# Binder substitutions against an SH3 domain-containing protein from Acinetobacter

The target is an SH3 domain-containing protein from Acinetobacter, and the sequence used may be one domain of it.

Target sequence: MKFKVIKKYESQYKKPIVVTCGTKIEIGLEDEQWKGWFFCKTHDNRGWIPKQVIDFKSDTEGLIIKDYTAKELDAKKGDLIEKIVELNEWIWGVNQSTLDKGWIPLDVLQKCIEDK

Starting binder sequence: GLFSEEELVEILKRAVASVRSGREEIEVDEEELIRALAQLIANKALLFRVGRRVMEALREEGIDEEITYGEVLFEIHILSHKYPEARRLAARQ

Backbone model:
Amino acid sequence: MKFKVIKKYESQYKKPIVVTCGTKIEIGLEDEQWKGWFFCKTHDNRGWIPKQVIDFKSDTEGLIIKDYTAKELDAKKGDLIEKIVELNEWIWGVNQSTLDKGWIPLDVLQKCIEDK
Amino acid sequence: GLFSEEELVEILKRAVASVRSGREEIEVDEEELIRALAQLIANKALLFRVGRRVMEALREEGIDEEITYGEVLFEIHILSHKYPEARRLAARQ
């Protein structure tokens, strides 16, 4: 399924968090706008992690249950993005112009009419 | 009887600054902090507004020029669990 970028998107973080299954994390608050995204800290980094990869042990502690990176996708208006997975109003996708992968919010995308 | 938004920003700015500096003691009166936290627990919209203003203040004053909004909210969340009386007090409101 393909999406057209209708607004330029630039990555918000230069050093995105990367976690592997089994990583212990400290869990902060769910984002006000982006439901399902929690601000978390590891030993050496911090960032937004989707609840789907977290086993919540308490309100402040959890375990990563699936490898995840917060890497975001840079995209120019008019680029085509191939969706791989969709979570919590974001997609993990491939920019067809650059072949780069990352998270990009649905609110800068429009579904292509050639795909459903 | 509740703190104004400006008072909450000042209280939480000092509390977050203390935590971010690695100090064991928070540079805020404990009863004041508990009441401020309770007010924020009870009102999420206020919590988010205060969090943004605390981030801005910490950056502008040079206390933590790189702190992000998410990090401020994280520290407030952790503080609310360090002082469980805040959650109890919030539940009565």

The structures and the changes in binding described here are all computed; none has been measured.

## Helix 3 and the acidic loop

The first candidate carries Phe48Tyr, on helix 3 of the binder. In the starting design, Phe48 lies against the target's Glu32, in an acidic loop. The substitution keeps the aromatic ring and adds a hydroxyl group.

The change is predicted to stabilize the complex by a large margin, and Tyr48 is carried forward in the running best. The new side chain still packs against Glu32 and also hydrogen-bonds to the backbone of the target's Glu30. A likely reason is that the hydroxyl gives the ring a polar partner in a polar loop, which phenylalanine cannot do.

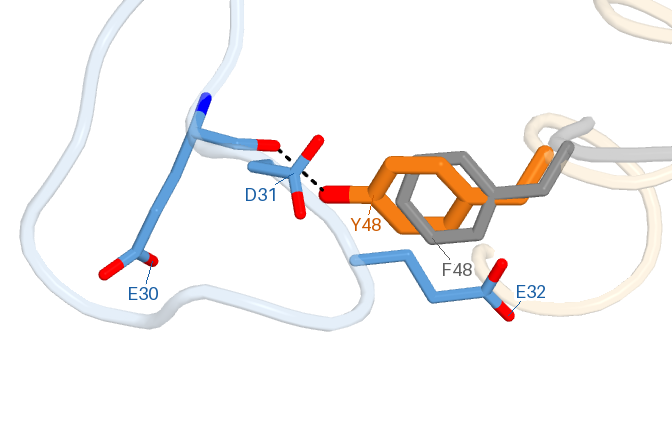
Close-up of Phe48Tyr with the target's Glu30, Asp31 and Glu32; the old side chain is gray, the new one orange and the target's residues blue. The close-ups each come from a single predicted structure, whose polar contacts are dashed; the description keeps to bonds found in a majority of the models.

## Helix 4 beside Gly28 and Leu29

The next candidate tests His77Tyr, on helix 4 of the binder. His77 packs against the target's Gly28 and Leu29 and hydrogen-bonds to the backbone of the target's Asp59. Tyrosine is larger but can also form hydrogen bonds.

This candidate comes out behind the running best in the prediction, so His77 stays. Tyr77 keeps all of the histidine's contacts and adds packing against the target's Thr60. The contacts therefore do not explain the loss; the extra bulk may fit less comfortably, but that is only a guess.

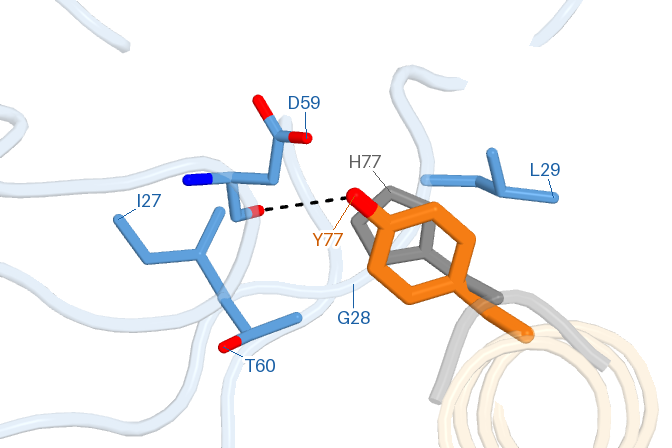
Close-up of His77Tyr with the target's Ile27, Gly28, Leu29, Asp59 and Thr60.

## The outer helices and the start of helix 4

Three substitutions arrive together in the following candidate: Met55Ala and Glu56Arg on helix 3, and Arg92Gln on helix 5. None of the three original binder residues has a steady contact with the target. Between them, the changes shorten a hydrophobic side chain, reverse a charge and remove another.

The trio is a better predicted binder than the running best, and all three substitutions are kept. The new residues do not touch the target either. Instead, the binder's Tyr69, on helix 4, now hydrogen-bonds to the target's Asp31 and packs against its Trp48. How the distant changes lead to this is unclear, and the gain cannot be assigned to any one of them.

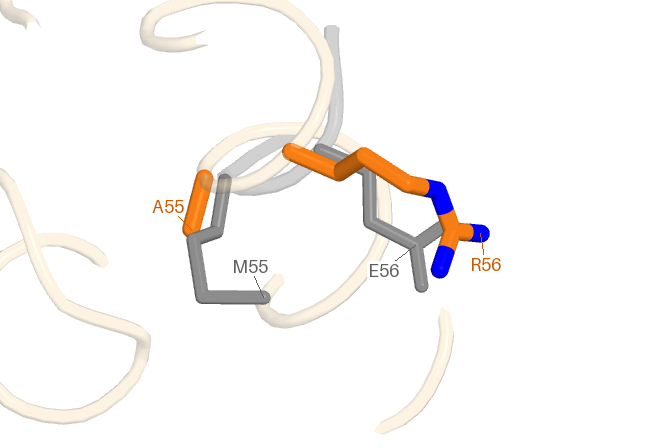
Close-up of Met55Ala and Glu56Arg, with no target residue close enough to be drawn.

Tyr69 itself is changed next, in a candidate carrying Tyr69Phe. The tyrosine's contacts are the hydrogen bond to the target's Asp31 and the packing on Trp48. Phenylalanine keeps the ring and loses only the hydroxyl.

The modelled interaction gets much weaker, and Tyr69 remains in the running best. The model gives no reliable placement for the variant, so its contacts cannot be read. Losing the polar group that meets Asp31 probably contributes, since the aromatic ring is still there.

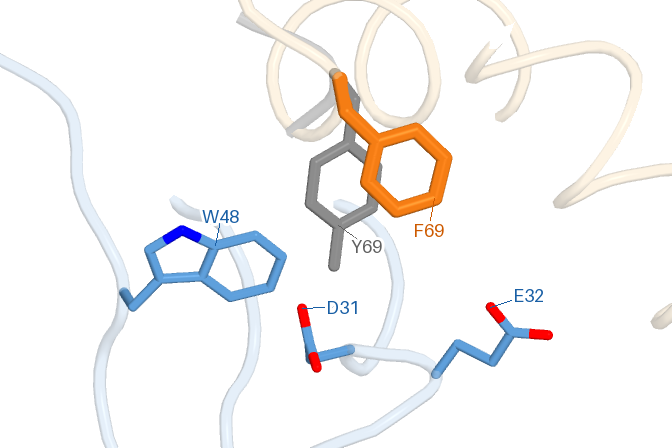
Close-up of Tyr69Phe with the target's Asp31, Glu32 and Trp48.

Tyr69Leu, tried at the same helix 4 position, goes further. Against the same contacts with the target's Asp31 and Trp48, leucine offers neither a hydroxyl nor an aromatic ring, only a branched hydrophobic side chain.

Binding is again predicted to be strongly impaired, and the substitution is dropped. Here too the modelled position is too uncertain to interpret. Leucine cannot form the side-chain hydrogen bond to Asp31, which fits the result, though the missing ring may matter as well.

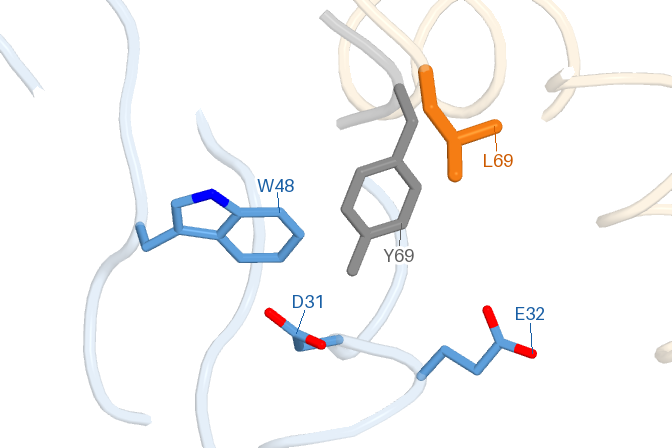
Close-up of Tyr69Leu with the target's Asp31, Glu32 and Trp48.

## Between the acidic loop and Leu29

Attention returns to helix 3 with Tyr48His. In the running best, Tyr48 hydrogen-bonds to the backbone of the target's Glu30 and packs against Asp31 and Glu32. Histidine is also aromatic and polar, but smaller.

This is a far poorer predicted binder, so Tyr48 stays. His48 keeps only the packing against Glu32. Elsewhere, the binder's Leu47 loses its contact with the target's Leu29, and Tyr69 loses both Asp31 and Trp48. The smaller side chain probably cannot replace tyrosine's reach across the loop.

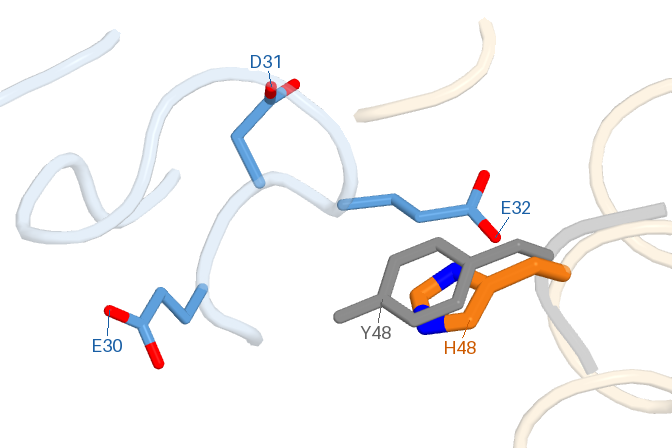
Close-up of Tyr48His with the target's Glu30, Asp31 and Glu32.

The next candidate has Leu73Met, on helix 4. Leu73 packs against the target's Leu29. Methionine is hydrophobic too, but its side chain is unbranched and more flexible.

The substitution is predicted to destabilize the complex strongly, and Leu73 is retained. Met73 still packs against Leu29, yet contacts are lost around it: Leu47 with Leu29, Tyr48 with the Glu30 backbone, and the Tyr69 hydrogen bond to Asp31. Methionine's flexibility may suit this spot poorly, but its own contact does not show why.

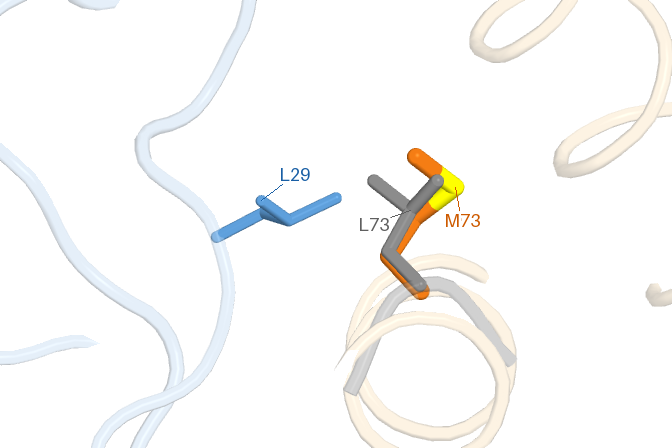
Close-up of Leu73Met with the target's Leu29.

Position 69 on helix 4 is then given methionine, as Tyr69Met. The tyrosine being replaced hydrogen-bonds to the target's Asp31 and packs against Trp48. Methionine is long enough to be a plausible hydrophobic partner for Trp48, but it lacks the hydroxyl.

The candidate falls far behind the running best in the prediction, and Tyr69 stays. No dependable arrangement at the interface emerges from the model. The likely problem is the one shared with phenylalanine and leucine: nothing replaces the tyrosine hydroxyl.

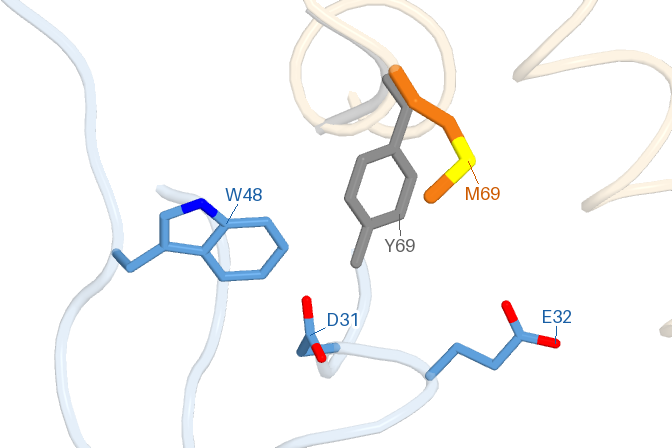
Close-up of Tyr69Met with the target's Asp31, Glu32 and Trp48.

Tyr48Phe restores the starting residue on helix 3, now within the improved design. Tyr48 hydrogen-bonds to the backbone of the target's Glu30 and packs on Asp31 and Glu32; phenylalanine keeps the ring without the hydroxyl.

Binding is predicted to be much weaker, and Tyr48 is kept. Phe48 touches only Glu32, and the binder's Leu47 no longer packs against the target's Leu29. As the two side chains differ only by the hydroxyl, its hydrogen bond is the likeliest reason for the difference.

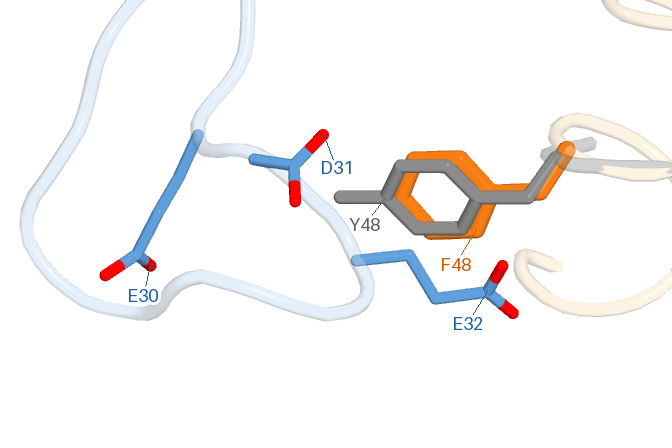
Close-up of Tyr48Phe with the target's Glu30, Asp31 and Glu32.

## The loop before helix 4 and the basic patch

Thr68Asp moves to the binder loop just ahead of helix 4. Thr68 makes only marginal contact with the target's Tyr13 and Phe39. Aspartate replaces a small, neutral polar side chain with a negatively charged one.

This candidate comes out ahead in the prediction, and Asp68 joins the running best. It hydrogen-bonds to the target's Tyr13 and Trp48 and packs against Phe39 and Trp48. Nearby, the binder's Glu66 gains a salt bridge with the target's Lys14, and Glu71 gains one with Lys41. Aspartate's ability to accept hydrogen bonds probably helps here.

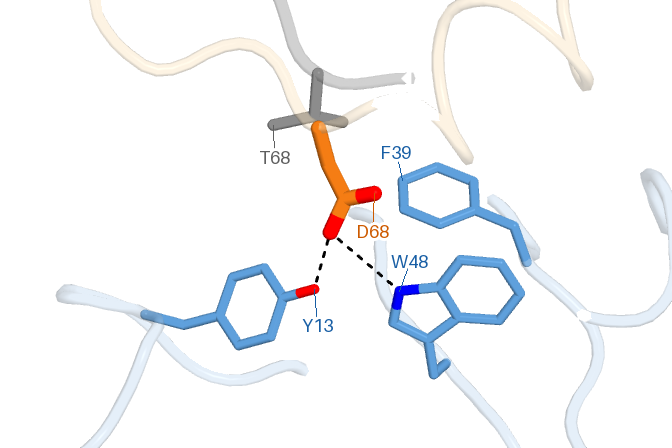
Close-up of Thr68Asp with the target's Tyr13, Phe39 and Trp48.

On helix 4, the next candidate replaces a charge with a small hydrophobic group: Glu75Val. Glu75 forms a salt bridge with the target's Lys41.

The prediction barely separates this candidate from the running best, which stays unchanged with Glu75. Val75 has no steady target contact, and the binder's Glu71 loses its packing on Lys41 and Arg46. The salt bridge at position 75 seems to add little, perhaps because Glu71 also pairs with Lys41.

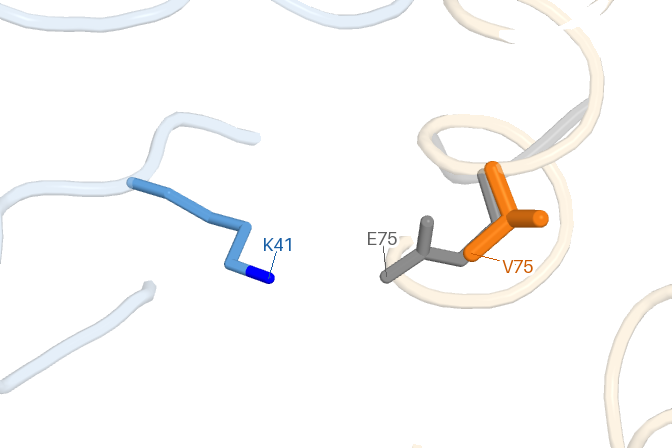
Close-up of Glu75Val with the target's Lys41.

## The acidic loop and the Asp59 loop

Tyr48Glu puts a negative charge at the helix 3 position. In the running best, Tyr48 hydrogen-bonds to the backbone of the target's Glu30 and packs against Glu32.

The change is predicted to impair binding severely, so Tyr48 remains. The model does not place this variant with any confidence. Glutamate brings a negative charge close to the target's Glu30, Asp31 and Glu32, where repulsion is likely, and it also gives up the aromatic ring.

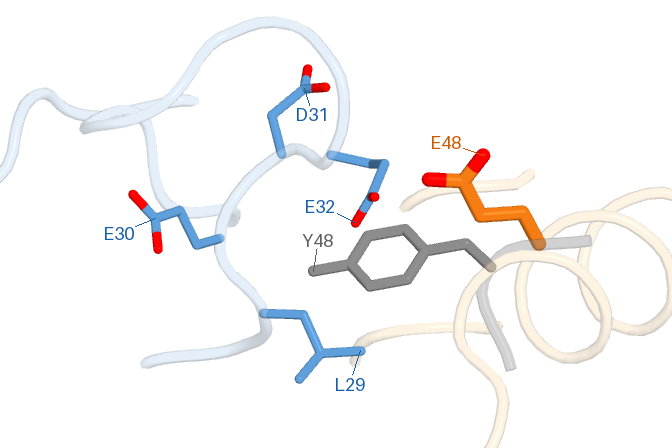
Close-up of Tyr48Glu with the target's Leu29, Glu30, Asp31 and Glu32.

His77Tyr returns on helix 4, this time in the background that includes Asp68. His77 still packs against the target's Gly28 and Leu29 and hydrogen-bonds to the backbone of Asp59.

The modelled interaction is far weaker than that of the running best, a larger drop than in the earlier background, and His77 is kept. Tyr77 again preserves the original contacts, adding packing on Asp59 and Thr60. More contact does not mean a better prediction here; the larger side chain may strain the fit, though the contacts do not show it.

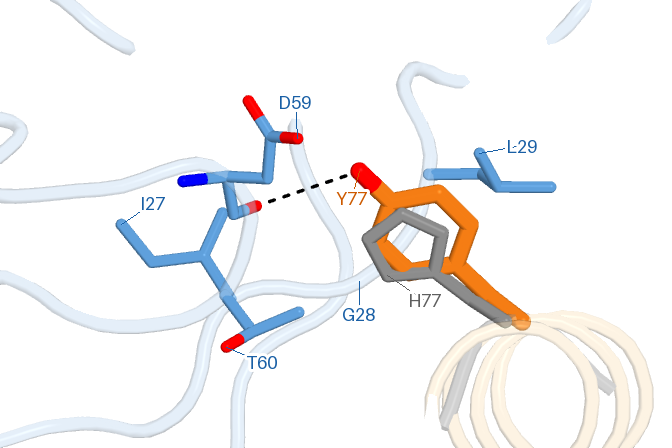
Close-up of His77Tyr, in the later background, with the target's Ile27, Gly28, Leu29, Asp59 and Thr60.

## The basic patch and the Phe74 site

Glu71Arg reverses a charge on helix 4. Glu71 packs against the target's Phe39, Lys41 and Arg46 and forms salt bridges with both Lys41 and Arg46.

As a predicted binder this candidate is far poorer, and Glu71 stays. Its modelled pose is too uncertain to yield contacts. Arginine would set a positive charge beside two others, so repulsion is the probable reason.

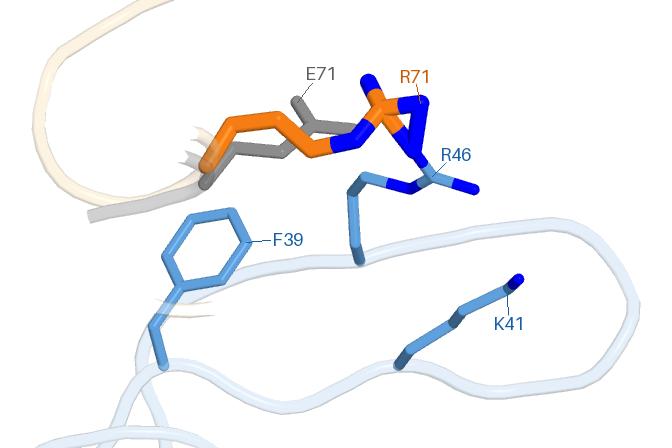
Close-up of Glu71Arg with the target's Phe39, Lys41 and Arg46.

Another candidate combines Tyr48Arg on helix 3, Glu66Asp in the loop and Phe74Trp on helix 4. Tyr48 hydrogen-bonds to the Glu30 backbone and packs on Glu32, Glu66 forms a salt bridge with Lys14, and Phe74 packs against Glu26, Ile27, Gly28, Phe39 and Lys41, all on the target.

Together they are predicted to destabilize the complex strongly, and none is carried forward. With no trustworthy placement for any of the new residues, the combination cannot show which change does the damage. Tryptophan's greater size at position 74 is one possible cause.

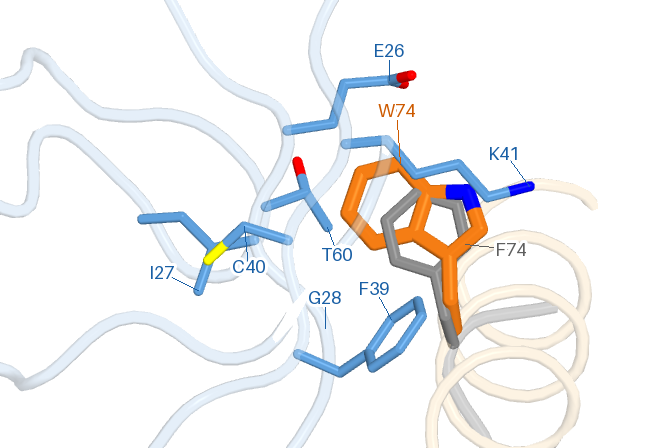
Close-up of Phe74Trp from the three-substitution candidate, laid onto the earlier design's pose, with the target's Glu26, Ile27, Gly28, Phe39, Cys40, Lys41 and Thr60.

Position 71 on helix 4 is tested again with Glu71His. The glutamate's contacts are packing on the target's Phe39, Lys41 and Arg46 and salt bridges with the two basic residues. Histidine is aromatic and often uncharged.

The outcome is close to level with the running best, which keeps Glu71. His71 still packs against Phe39 and Arg46 but has no salt bridge. Packing may make up for the lost charge pairing, and histidine brings less positive charge than arginine.

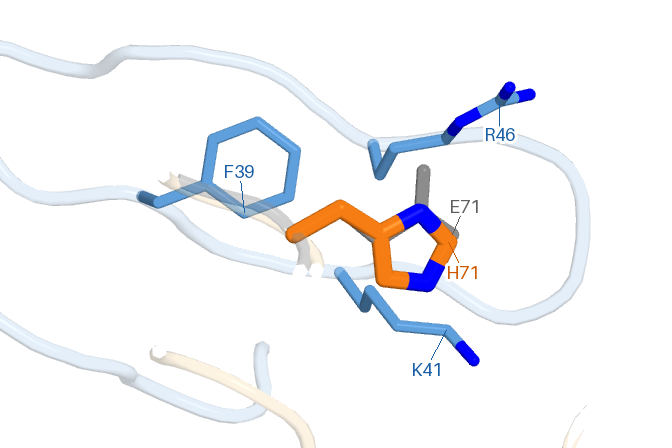
Close-up of Glu71His with the target's Phe39, Lys41 and Arg46.

Phe74Trp is then tried by itself on helix 4. Phe74 packs against the target's Glu26, Ile27, Gly28, Phe39 and Lys41, and tryptophan presents a larger aromatic surface to the same site.

Binding is predicted to be strongly impaired, and Phe74 is retained. The model again fails to settle on a credible position. On its own, this substitution is enough to cause a large predicted loss, probably because the bigger ring system does not fit.

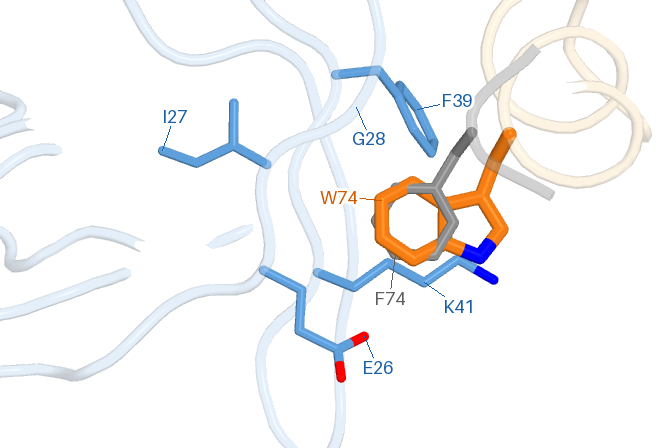
Close-up of Phe74Trp with the target's Glu26, Ile27, Gly28, Phe39 and Lys41.

## The resulting design

The overall best combines Phe48Tyr, Met55Ala, Glu56Arg, Thr68Asp and Arg92Gln. It is a far better predicted binder than the starting design.

Final binder sequence: GLFSEEELVEILKRAVASVRSGREEIEVDEEELIRALAQLIANKALLYRVGRRVARALREEGIDEEIDYGEVLFEIHILSHKYPEARRLAAQQ

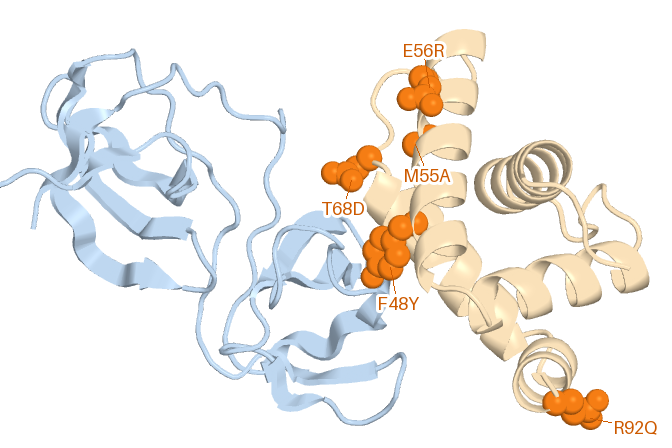
The whole final complex, with the target in pale blue, the binder in pale orange and the side chains that differ from the start as orange spheres.

## What this target wants from a binder

The predictions favor tyrosine at binder positions 48 and 69, near the target's acidic loop. Both need a ring that carries a hydroxyl: phenylalanine does much worse at either position. Histidine and glutamate also fail at 48, as do leucine and methionine at 69. Arginine at 48 appears only in a combination, so its own effect is unknown.

Along helix 4, the hydrophobic contacts call for a close match in size and shape. Phe74 is favored over tryptophan and Leu73 over methionine. His77 is favored over tyrosine in both backgrounds, even though tyrosine makes additional contacts.

Near the target's Lys41 and Arg46, an added positive charge is best avoided at position 71. Glutamate and histidine are predicted to be nearly equal there, so a salt bridge is not strictly required. Position 75 tolerates valine as well as glutamate. In the neighboring loop, aspartate at 68 is favored over threonine, where it can hydrogen-bond to the target's Tyr13 and Trp48.

Positions away from the interface can matter too. The changes at 55, 56 and 92 help as a group, but their separate effects, and the reason for them, remain open.